The target is a DUF4224 domain-containing protein, of which the sequence here may be a single domain. Its binding site is a largely helical surface, nonpolar in the middle and charged at the edges.

Target sequence: MNFTITEAEVIRLTGYSRQQLRRLRQGFAQNKGGKEYVADPVLRQGIDWQRYGRAVLYNDCVIGLLMIRKDGA

Starting minibinder, 94 residues: SDDEEDMTEEERELRRQQQLQQLQQRWNALNRLYRRVRRRAKSRRIRRRLERMYRRVRRVYRELERRLRRGDERAYPIAINMFAHFMEFLQQQQ

Co-folded model of the target and the binder:
Amino acid sequence: MNFTITEAEVIRLTGYSRQQLRRLRQGFAQNKGGKEYVADPVLRQGIDWQRYGRAVLYNDCVIGLLMIRKDGA
Amino acid sequence: SDDEEDMTEEERELRRQQQLQQLQQRWNALNRLYRRVRRRAKSRRIRRRLERMYRRVRRVYRELERRLRRGDERAYPIAINMFAHFMEFLQQQQ
């Protein structure tokens, strides 16, 4: 496992925003108009990313994964 | 010891050229598969999605190739992995 890619680099290469990446790491829950919207995390801690102190670093496999996912694959 | 400190610039350049050659070979194989899958796409919507993915992958590949030529060796595993993901996706579309 190689966690060598910064979040800034992931954003630059894939076009995902910091917020989108956070949601992919953590999932989210949102209540809107009385309806609950829930999404589970997509990226796996310890496999796709890891936290090192305040920084999040990504496995190099994440670029290809996210490029395919962005078009609904 | 750091193995990178043991390599001469000539040895690093040789490895870089080998990596670039490997990327070009994989890119050529990906293009052949992409063209086949695009031709056989079941609908215009699917074909357009494939074309968007291909253009994005190509754009990122060109950036990674440029970085590799400038000596950023981290670009190589990123490109190899990206090609593998796209190849797998294309194979699932056949």
């Amino acid at each position: 496992m190689n966690f060598t890619i910064t979040e800034a680099e992931v954003i630059r290469l894939t076009g995902y925003s910091r917020q989108q990446l956070r949601r992919l790491r953590q999932g989210f829950a949102q209540n809107k108009g009385g309806k609950e919207y829930v999404a589970d995390p997509v990226l796996r801690q310890g496999i796709d990313w890891q936290r090192y102190g305040r920084a999040v670093l990504y496995n190099d496999c994440v670029i290809g994964l996210l490029m395919i996912r962005k078009d609904g694959a | 010891s750091d193995d990178e400190e043991d390599m001469t610039e000539e040895e690093r350049e040789l490895r870089r050229q080998q990596q670039l050659q490997q990327l070009q070979q994989r890119w050529n194989a990906l293009n052949r598969l992409y063209r086949r899958v695009r031709r056989r796409a079941k609908s215009r919507r699917i074909r357009r999605r494939l074309e968007r993915m291909y253009r994005r992958v190509r754009r990122v590949y060109r950036e990674l190739e440029r970085r590799l030529r400038r000596g950023d060796e981290r670009a190589y595993p990123i490109a190899i992995n990206m090609f593998a993901h796209f190849m797998e996706f294309l194979q699932q579309q056949q």

The site centers on the target's helical stretch from Asp60 to Ile68. It is flanked by the target's Ile5, Glu9, Arg12 and Leu13 and by a loop carrying Asp71. The binder meets it with helices 2 and 3.

All structures and binding outcomes here are predictions, with no experimental measurements behind them. Every mutation is in the binder, and each mutant is compared with the parent, the best design up to that point.

## Mutant 1: Arg49 to Ser

Arg49, on helix 2, rests against the target's Asp71. Binding is evaluated for the Ser mutant, and the mutation is predicted neither to help nor to hurt. Ser49 makes no lasting contact, and binder Glu63 loses its salt bridge to target Arg12, so both interactions look dispensable. The parent stays.

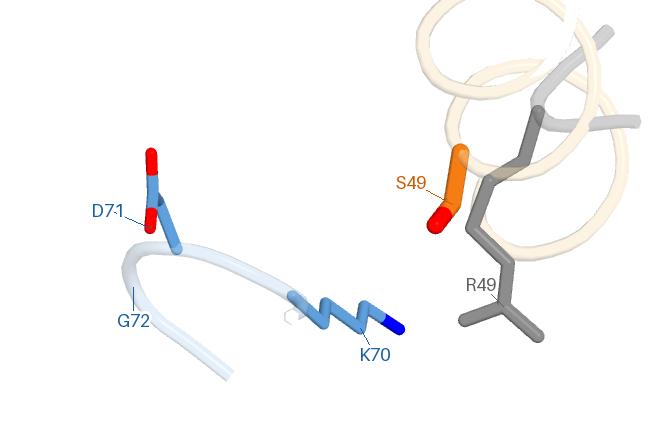
Arg49 to Ser near target Lys70, Asp71 and Gly72, with the old side chain gray, the new one orange and target residues blue. Dashes in these pictures mark polar contacts in a single prediction; only those that persist from model to model count as bonds in the text.

## Mutant 2: Arg52 to Lys, His85 to Glu

Arg52 on helix 2 forms a salt bridge with target Asp71, while His85 on helix 3 lies against target Gly64 and Leu65. Should these mutations be adopted, the target is expected to be held about equally tightly. Lys52 only grazes Asp71 and Glu85 keeps the histidine's partners, suggesting that the bridge adds little. Neither mutation is kept.

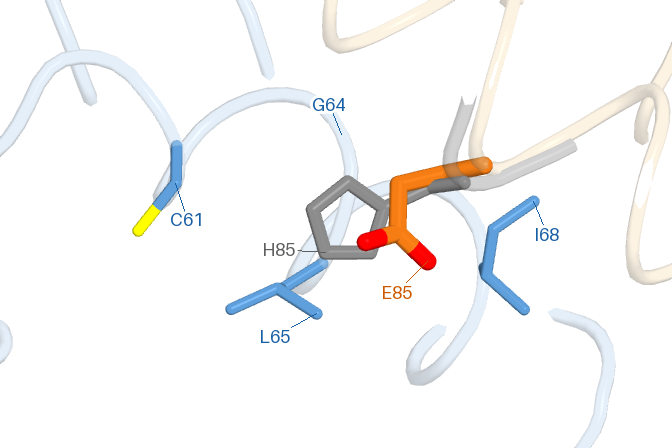
His85 to Glu beside target Cys61, Gly64, Leu65 and Ile68.

## Mutant 3: Met53 to Gln, Glu63 to Ala

On helix 2, Met53 touches target Ile68 and Asp71, and Glu63 pairs with target Arg12. Put simply, these mutations are predicted to make the binder stick less tightly, and they are dropped. The complex cannot be modelled reliably, so its contacts are unknown. A polar amide beside Ile68 could be costly, but the effect cannot be assigned to either mutation alone.

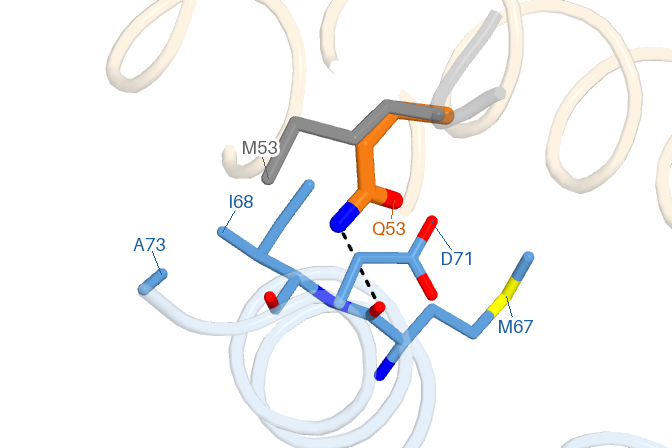
Met53 to Gln near target Met67, Ile68 and Asp71.

## Mutant 4: Arg56 to Lys, Asn81 to Ser

Arg56 on helix 2 hydrogen-bonds to the target's Met67 backbone, touches its Met67 and Lys70, and forms a salt bridge with its Asp71. Asn81 on helix 3 meets target Cys61. The computed binding verdict is steady, and the parent stays. Lys56 merely brushes Met67, as Ser81 does target Asp60 and Cys61, so the original contacts seem to contribute little.

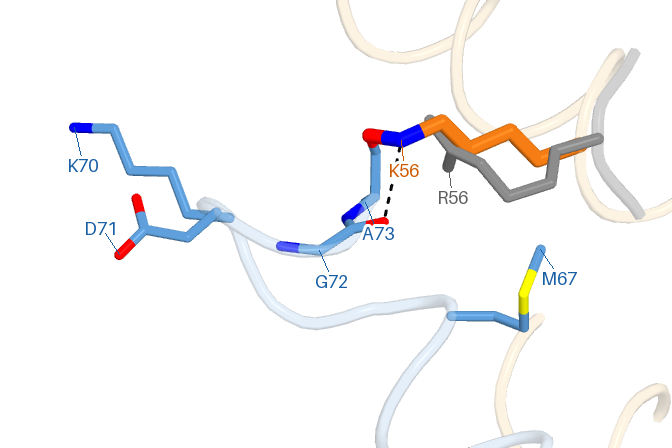
Arg56 to Lys near target Met67, Lys70 and Asp71.

## Mutant 5: Glu73 to Ala

Glu73, on helix 3, has no persistent target contact. With the parent as reference, predicted affinity is maintained. Ala73 makes no contact either, which probably explains why removing the charge goes unnoticed. It is not carried forward.

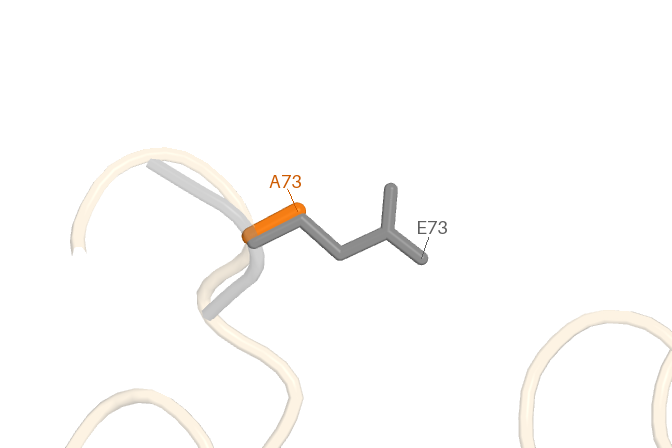
Glu73 to Ala, with no target residue close enough to draw.

## Mutant 6: Met82 to Ile

Met82, on helix 3, sits over target Gly64. When binding is computed, Ile neither helps nor hurts. It leans on target Ile63 and Met67 instead, and binder Asn81 gains a hydrogen bond to the Gly64 backbone. This looks like an even trade of contacts, and the parent stays.

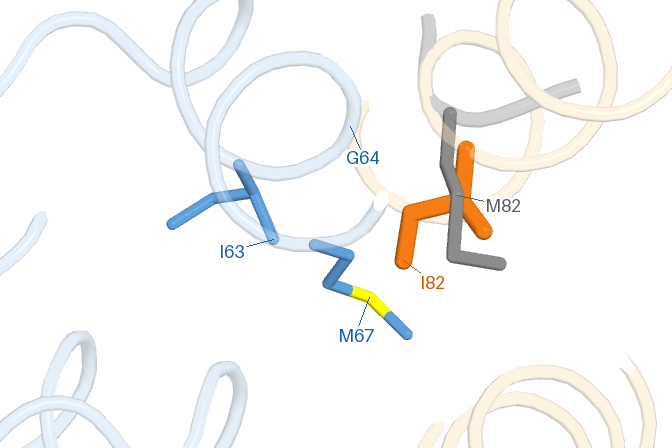
Met82 to Ile beside target Ile63, Gly64 and Met67.

## Mutant 7: Glu63 to Arg, Ile78 to Met

Glu63 pairs with target Arg12, and Ile78 on helix 3 nestles against target Ile5 and Ile63. With these mutations, the target is expected to be held more weakly, so both are dropped. No dependable binding geometry emerges. Repulsion between binder Arg63 and target Arg12 is plausible, as is a poorer fit for the flexible Met.

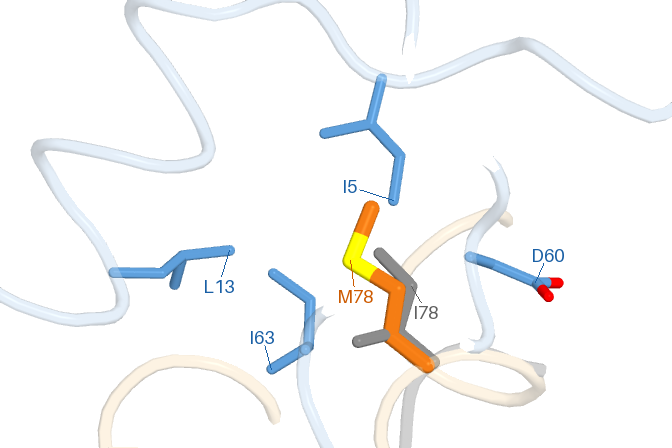
Ile78 to Met among target Ile5, Leu13, Asp60 and Ile63.

## Mutant 8: His85 to Asn

His85 contacts target Gly64 and Leu65. In short, the Asn mutant is predicted to stick much as before, and it is not kept. The smaller amide retains only Gly64, which suggests that contact with Leu65 is optional.

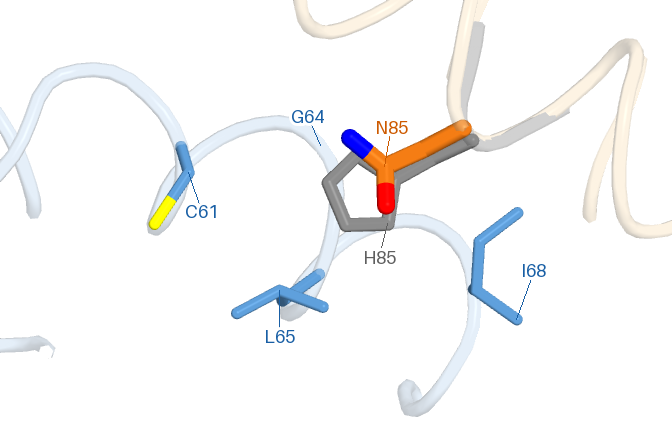
His85 to Asn beside target Cys61, Gly64, Leu65 and Ile68.

## Mutant 9: Arg56 to Ala

Arg56 engages the target's Met67, Lys70 and Asp71. For the truncation to Ala, the modelled verdict is steady binding. Only a faint touch on Met67 remains, so this parent apparently does without the arginine's hydrogen bond and salt bridge, perhaps because water competes for such interactions. The parent stays.

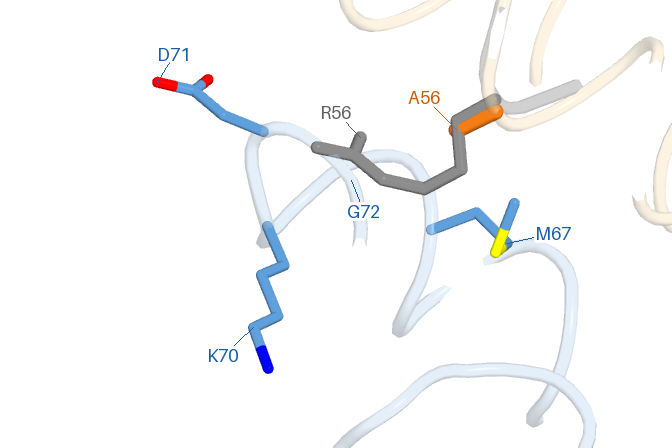
Arg56 to Ala near target Met67, Lys70 and Asp71.

## Mutant 10: Asn81 to Ile

Asn81 lies against target Cys61. Following the mutation, predicted affinity increases over the parent. Ile81 meets the same cysteine, while binder Arg59 and His85 gain hydrogen bonds to the backbones of target Leu13 and Leu65, respectively. A branched hydrocarbon probably suits the weakly polar cysteine better than an amide does, and Ile is also more comfortable in a helix. This mutant becomes the parent.

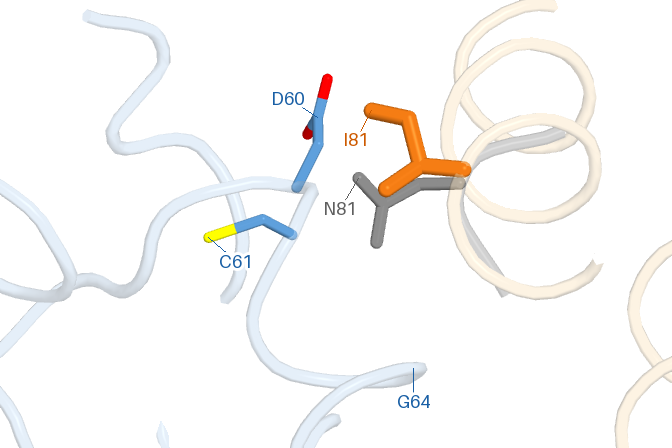
Asn81 to Ile beside target Asp60, Cys61 and Gly64.

## Mutant 11: His85 to Gln, Phe89 to Tyr

His85 now touches target Cys61, Gly64 and Leu65 and hydrogen-bonds to the Leu65 backbone. Phe89, a turn along helix 3, rests on target Ile68. Binding is evaluated for the pair, which is predicted to help greatly.

Gln85 hydrogen-bonds to the Cys61 backbone and stays against Gly64, while Tyr89 keeps Ile68. Binder Leu64 and Arg67 settle onto target Leu13. Meanwhile, binder Arg49 leaves target Asp71, binder Arg56 leaves target Lys70, and binder Arg59 loses its hydrogen bond. The binder may be seating itself better across the site, though neither mutation can be credited alone. Both join Ile81 in the new parent.

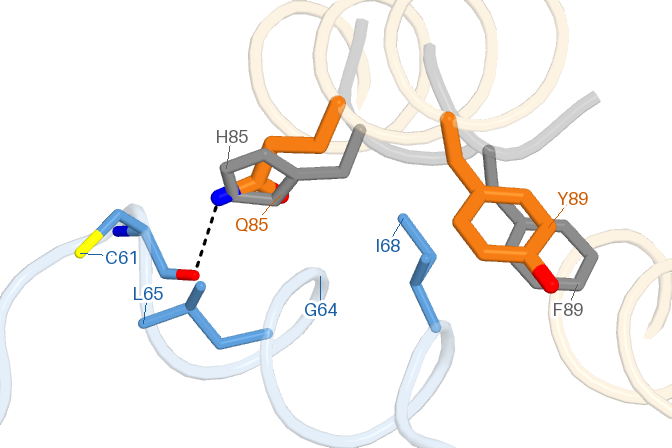
His85 to Gln and Phe89 to Tyr beside target Cys61, Gly64, Leu65 and Ile68.

## Mutant 12: Ile81 to Ser, Phe83 to Leu

Ile81 covers target Asp60 and Cys61, whereas Phe83, also on helix 3, has no stable target contact. Should the pair be adopted, the target is predicted to be held more weakly. Ser81 scarcely reaches either residue, and Leu83 stays out of contact. Binder Phe86 also loses target Ile68, and binder Arg67 loses target Leu13. Reduced nonpolar packing is a likely cause, despite some contacts gained elsewhere. The parent stays.

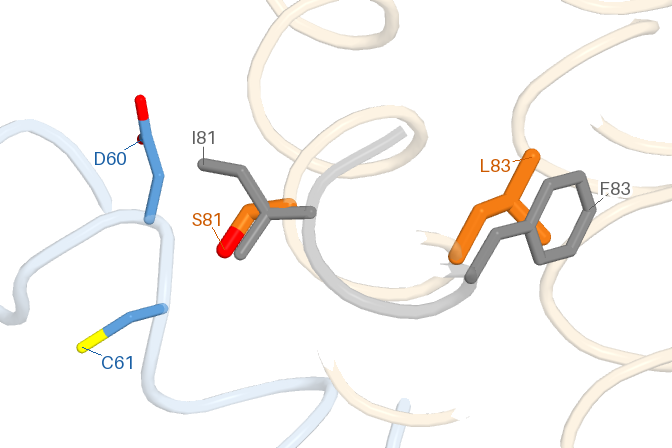
Ile81 to Ser and Phe83 to Leu, with target Asp60 and Cys61.

## Mutant 13: Gln85 to Val, Tyr89 to Leu

Gln85 bonds to the target's Cys61 backbone and touches its Gly64, and Tyr89 lies on its Ile68. Put simply, the mutant is predicted to stick far less tightly, and it is discarded. Its placement on the target is uncertain. Val cannot form a side-chain hydrogen bond and Leu lacks the aromatic face, so either loss could matter.

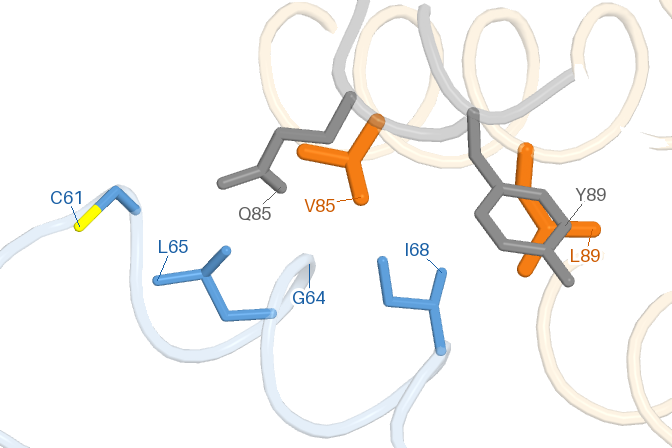
Gln85 to Val and Tyr89 to Leu, with target Cys61, Gly64, Leu65 and Ile68.

## Mutant 14: Ile81 to Ser

Ile81, which contacts target Asp60 and Cys61, now changes alone. Computed affinity decreases relative to the parent. Ser81 only skims Cys61, and gains elsewhere, including a hydrogen bond from binder Gln85 to the target's Leu65 backbone, do not compensate. This supports a role for nonpolar bulk at position 81 and suggests that Ser could account for mutant 12. Ile81 stays.

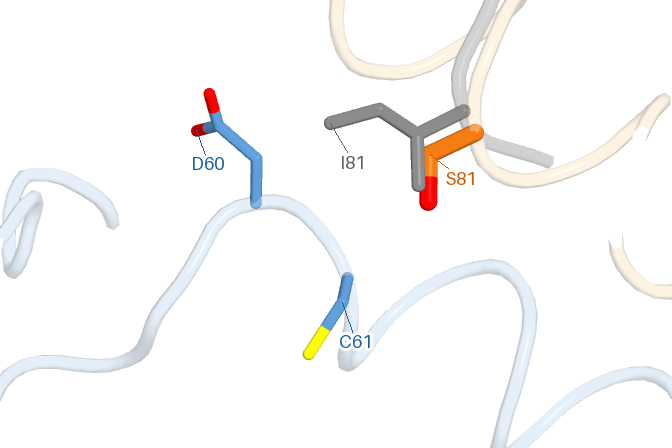
Ile81 to Ser beside target Asp60 and Cys61.

## Mutant 15: Arg56 to Leu, Val57 to Ala

In this parent, Arg56 lies on target Met67 and hydrogen-bonds to the backbones of target Met67 and Arg69. Its neighbor Val57 lightly touches target Met67 and Ile68. The predicted verdict is much worsened binding, and the pair is dropped.

Leu56 still meets Met67, which Ala57 just brushes. Binder Arg49 and Met53 gain contact with target Asp71, but binder Leu64 and Arg67 leave target Leu13, and binder Met82 leaves target Gly64. The binder may be tipping toward the loop at the expense of central packing. Since Lys and Ala are tolerated at position 56 in the starting design, losing Arg is not necessarily the cause.

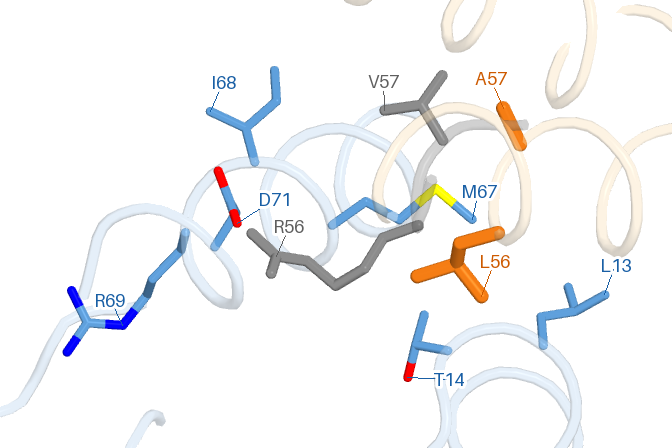
Arg56 to Leu and Val57 to Ala, with target Leu13, Met67, Ile68, Arg69 and Asp71.

## Mutant 16: Asp6 to Gly

Asp6, on helix 1, makes no regular contact with the target. Evaluated by computation, the mutation neither helps nor hurts binding. Gly can loosen a helix, but it makes no target contact here either, probably leaving the interface undisturbed. The parent stays.

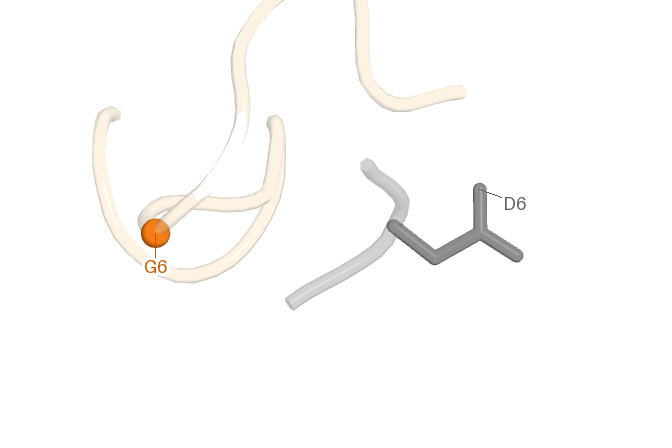
Asp6 to Gly, with the old binder laid onto the new pose and no target residue near enough to draw.

## Mutant 17: Arg52 to Lys, Arg67 to Asn

Arg52 pairs with target Asp71. Arg67, further along helix 2, pairs with target Glu9 and touches target Leu13. With both replaced, the target is expected to be held about as tightly. Lys52 disengages and Asn67 hardly reaches Leu13, which binder Val60 now contacts. These edge salt bridges appear expendable, though the new packing may offset their loss. Neither mutation is kept.

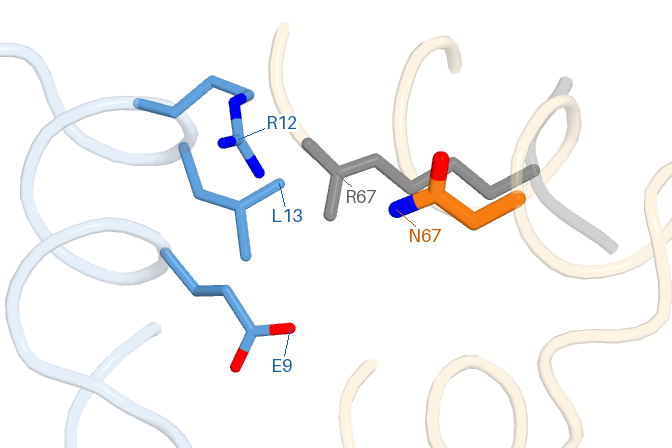
Arg67 to Asn near target Glu9, Arg12 and Leu13.

## Mutant 18: Val60 to Tyr, Tyr89 to Trp

Val60 on helix 2 sits against target Met67, and Tyr89 against target Ile68. In short, this pair is predicted to make the binder stick far less tightly, and it is discarded. No trustworthy model of the complex results. Both side chains grow, so crowding is a reasonable guess, but there are no contacts to confirm it.

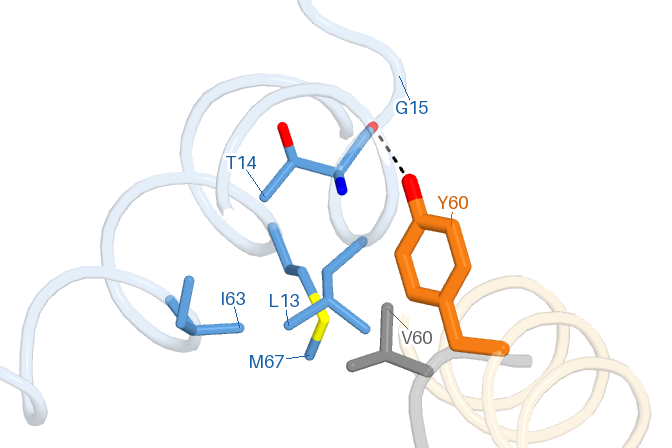
Val60 to Tyr among target Leu13, Thr14, Ile63 and Met67.

## Mutant 19: Ile81 to Phe, Tyr89 to Glu

Ile81 contacts target Asp60 and Cys61, and Tyr89 contacts target Ile68. Against the parent, predicted affinity decreases. Both new residues keep those partners. Binder Gln85 gains a hydrogen bond to the target's Leu65 backbone, and binder Arg67 loses its bridge to target Glu9. A carboxylate beside nonpolar Ile68 may be unfavorable, although Phe81 could also fit less well. The parent stays.

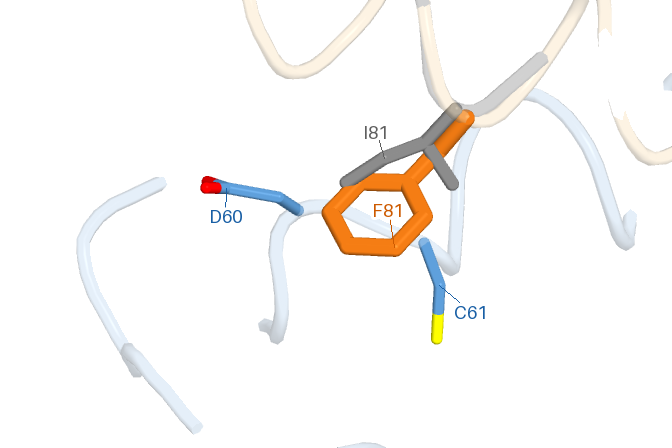
Ile81 to Phe beside target Asp60 and Cys61.

## What the predictions favor

The best design is mutant 11, which carries Asn81 to Ile, His85 to Gln and Phe89 to Tyr. It is predicted to bind far better than the start, with a confidently modelled interface.

Final sequence: SDDEEDMTEEERELRRQQQLQQLQQRWNALNRLYRRVRRRAKSRRIRRRLERMYRRVRRVYRELERRLRRGDERAYPIAIIMFAQFMEYLQQQQ

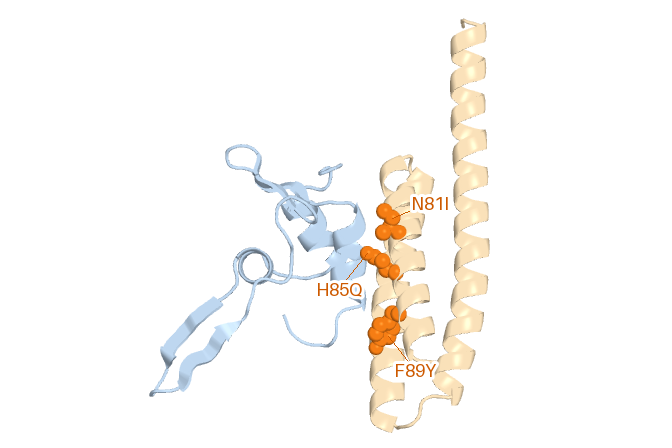
The whole final complex, with the target pale blue, the binder pale orange and side chains that differ from the start as orange spheres.

The predictions favor a mostly nonpolar binder face along the target helix from Asp60 to Ile68. The clearest preference is for a hydrophobic side chain, Ile, at binder position 81 over target Cys61. Binder Gln85 and Tyr89 are favored as a pair, offering a hydrogen bond to the target backbone and an aromatic ring against target Ile68. Around them, the binder's Met53, Val60, Leu64, Ile78, Met82 and Phe86 complete the packing, with Ile tolerated at 82 in the starting design. The binder's edge arginines at 49, 52 and 67 appear replaceable.

The predictions argue against the small polar residues Ser and Asn at binder position 81. Other cautions come from paired mutations and are less certain. On helix 2, they disfavor Gln53 with Ala63, and Leu56 with Ala57. Arg63 with Met78 also fares poorly, as does every tested replacement of Tyr89: Leu with Val85, bulky Trp with Tyr60, and charged Glu with Phe81.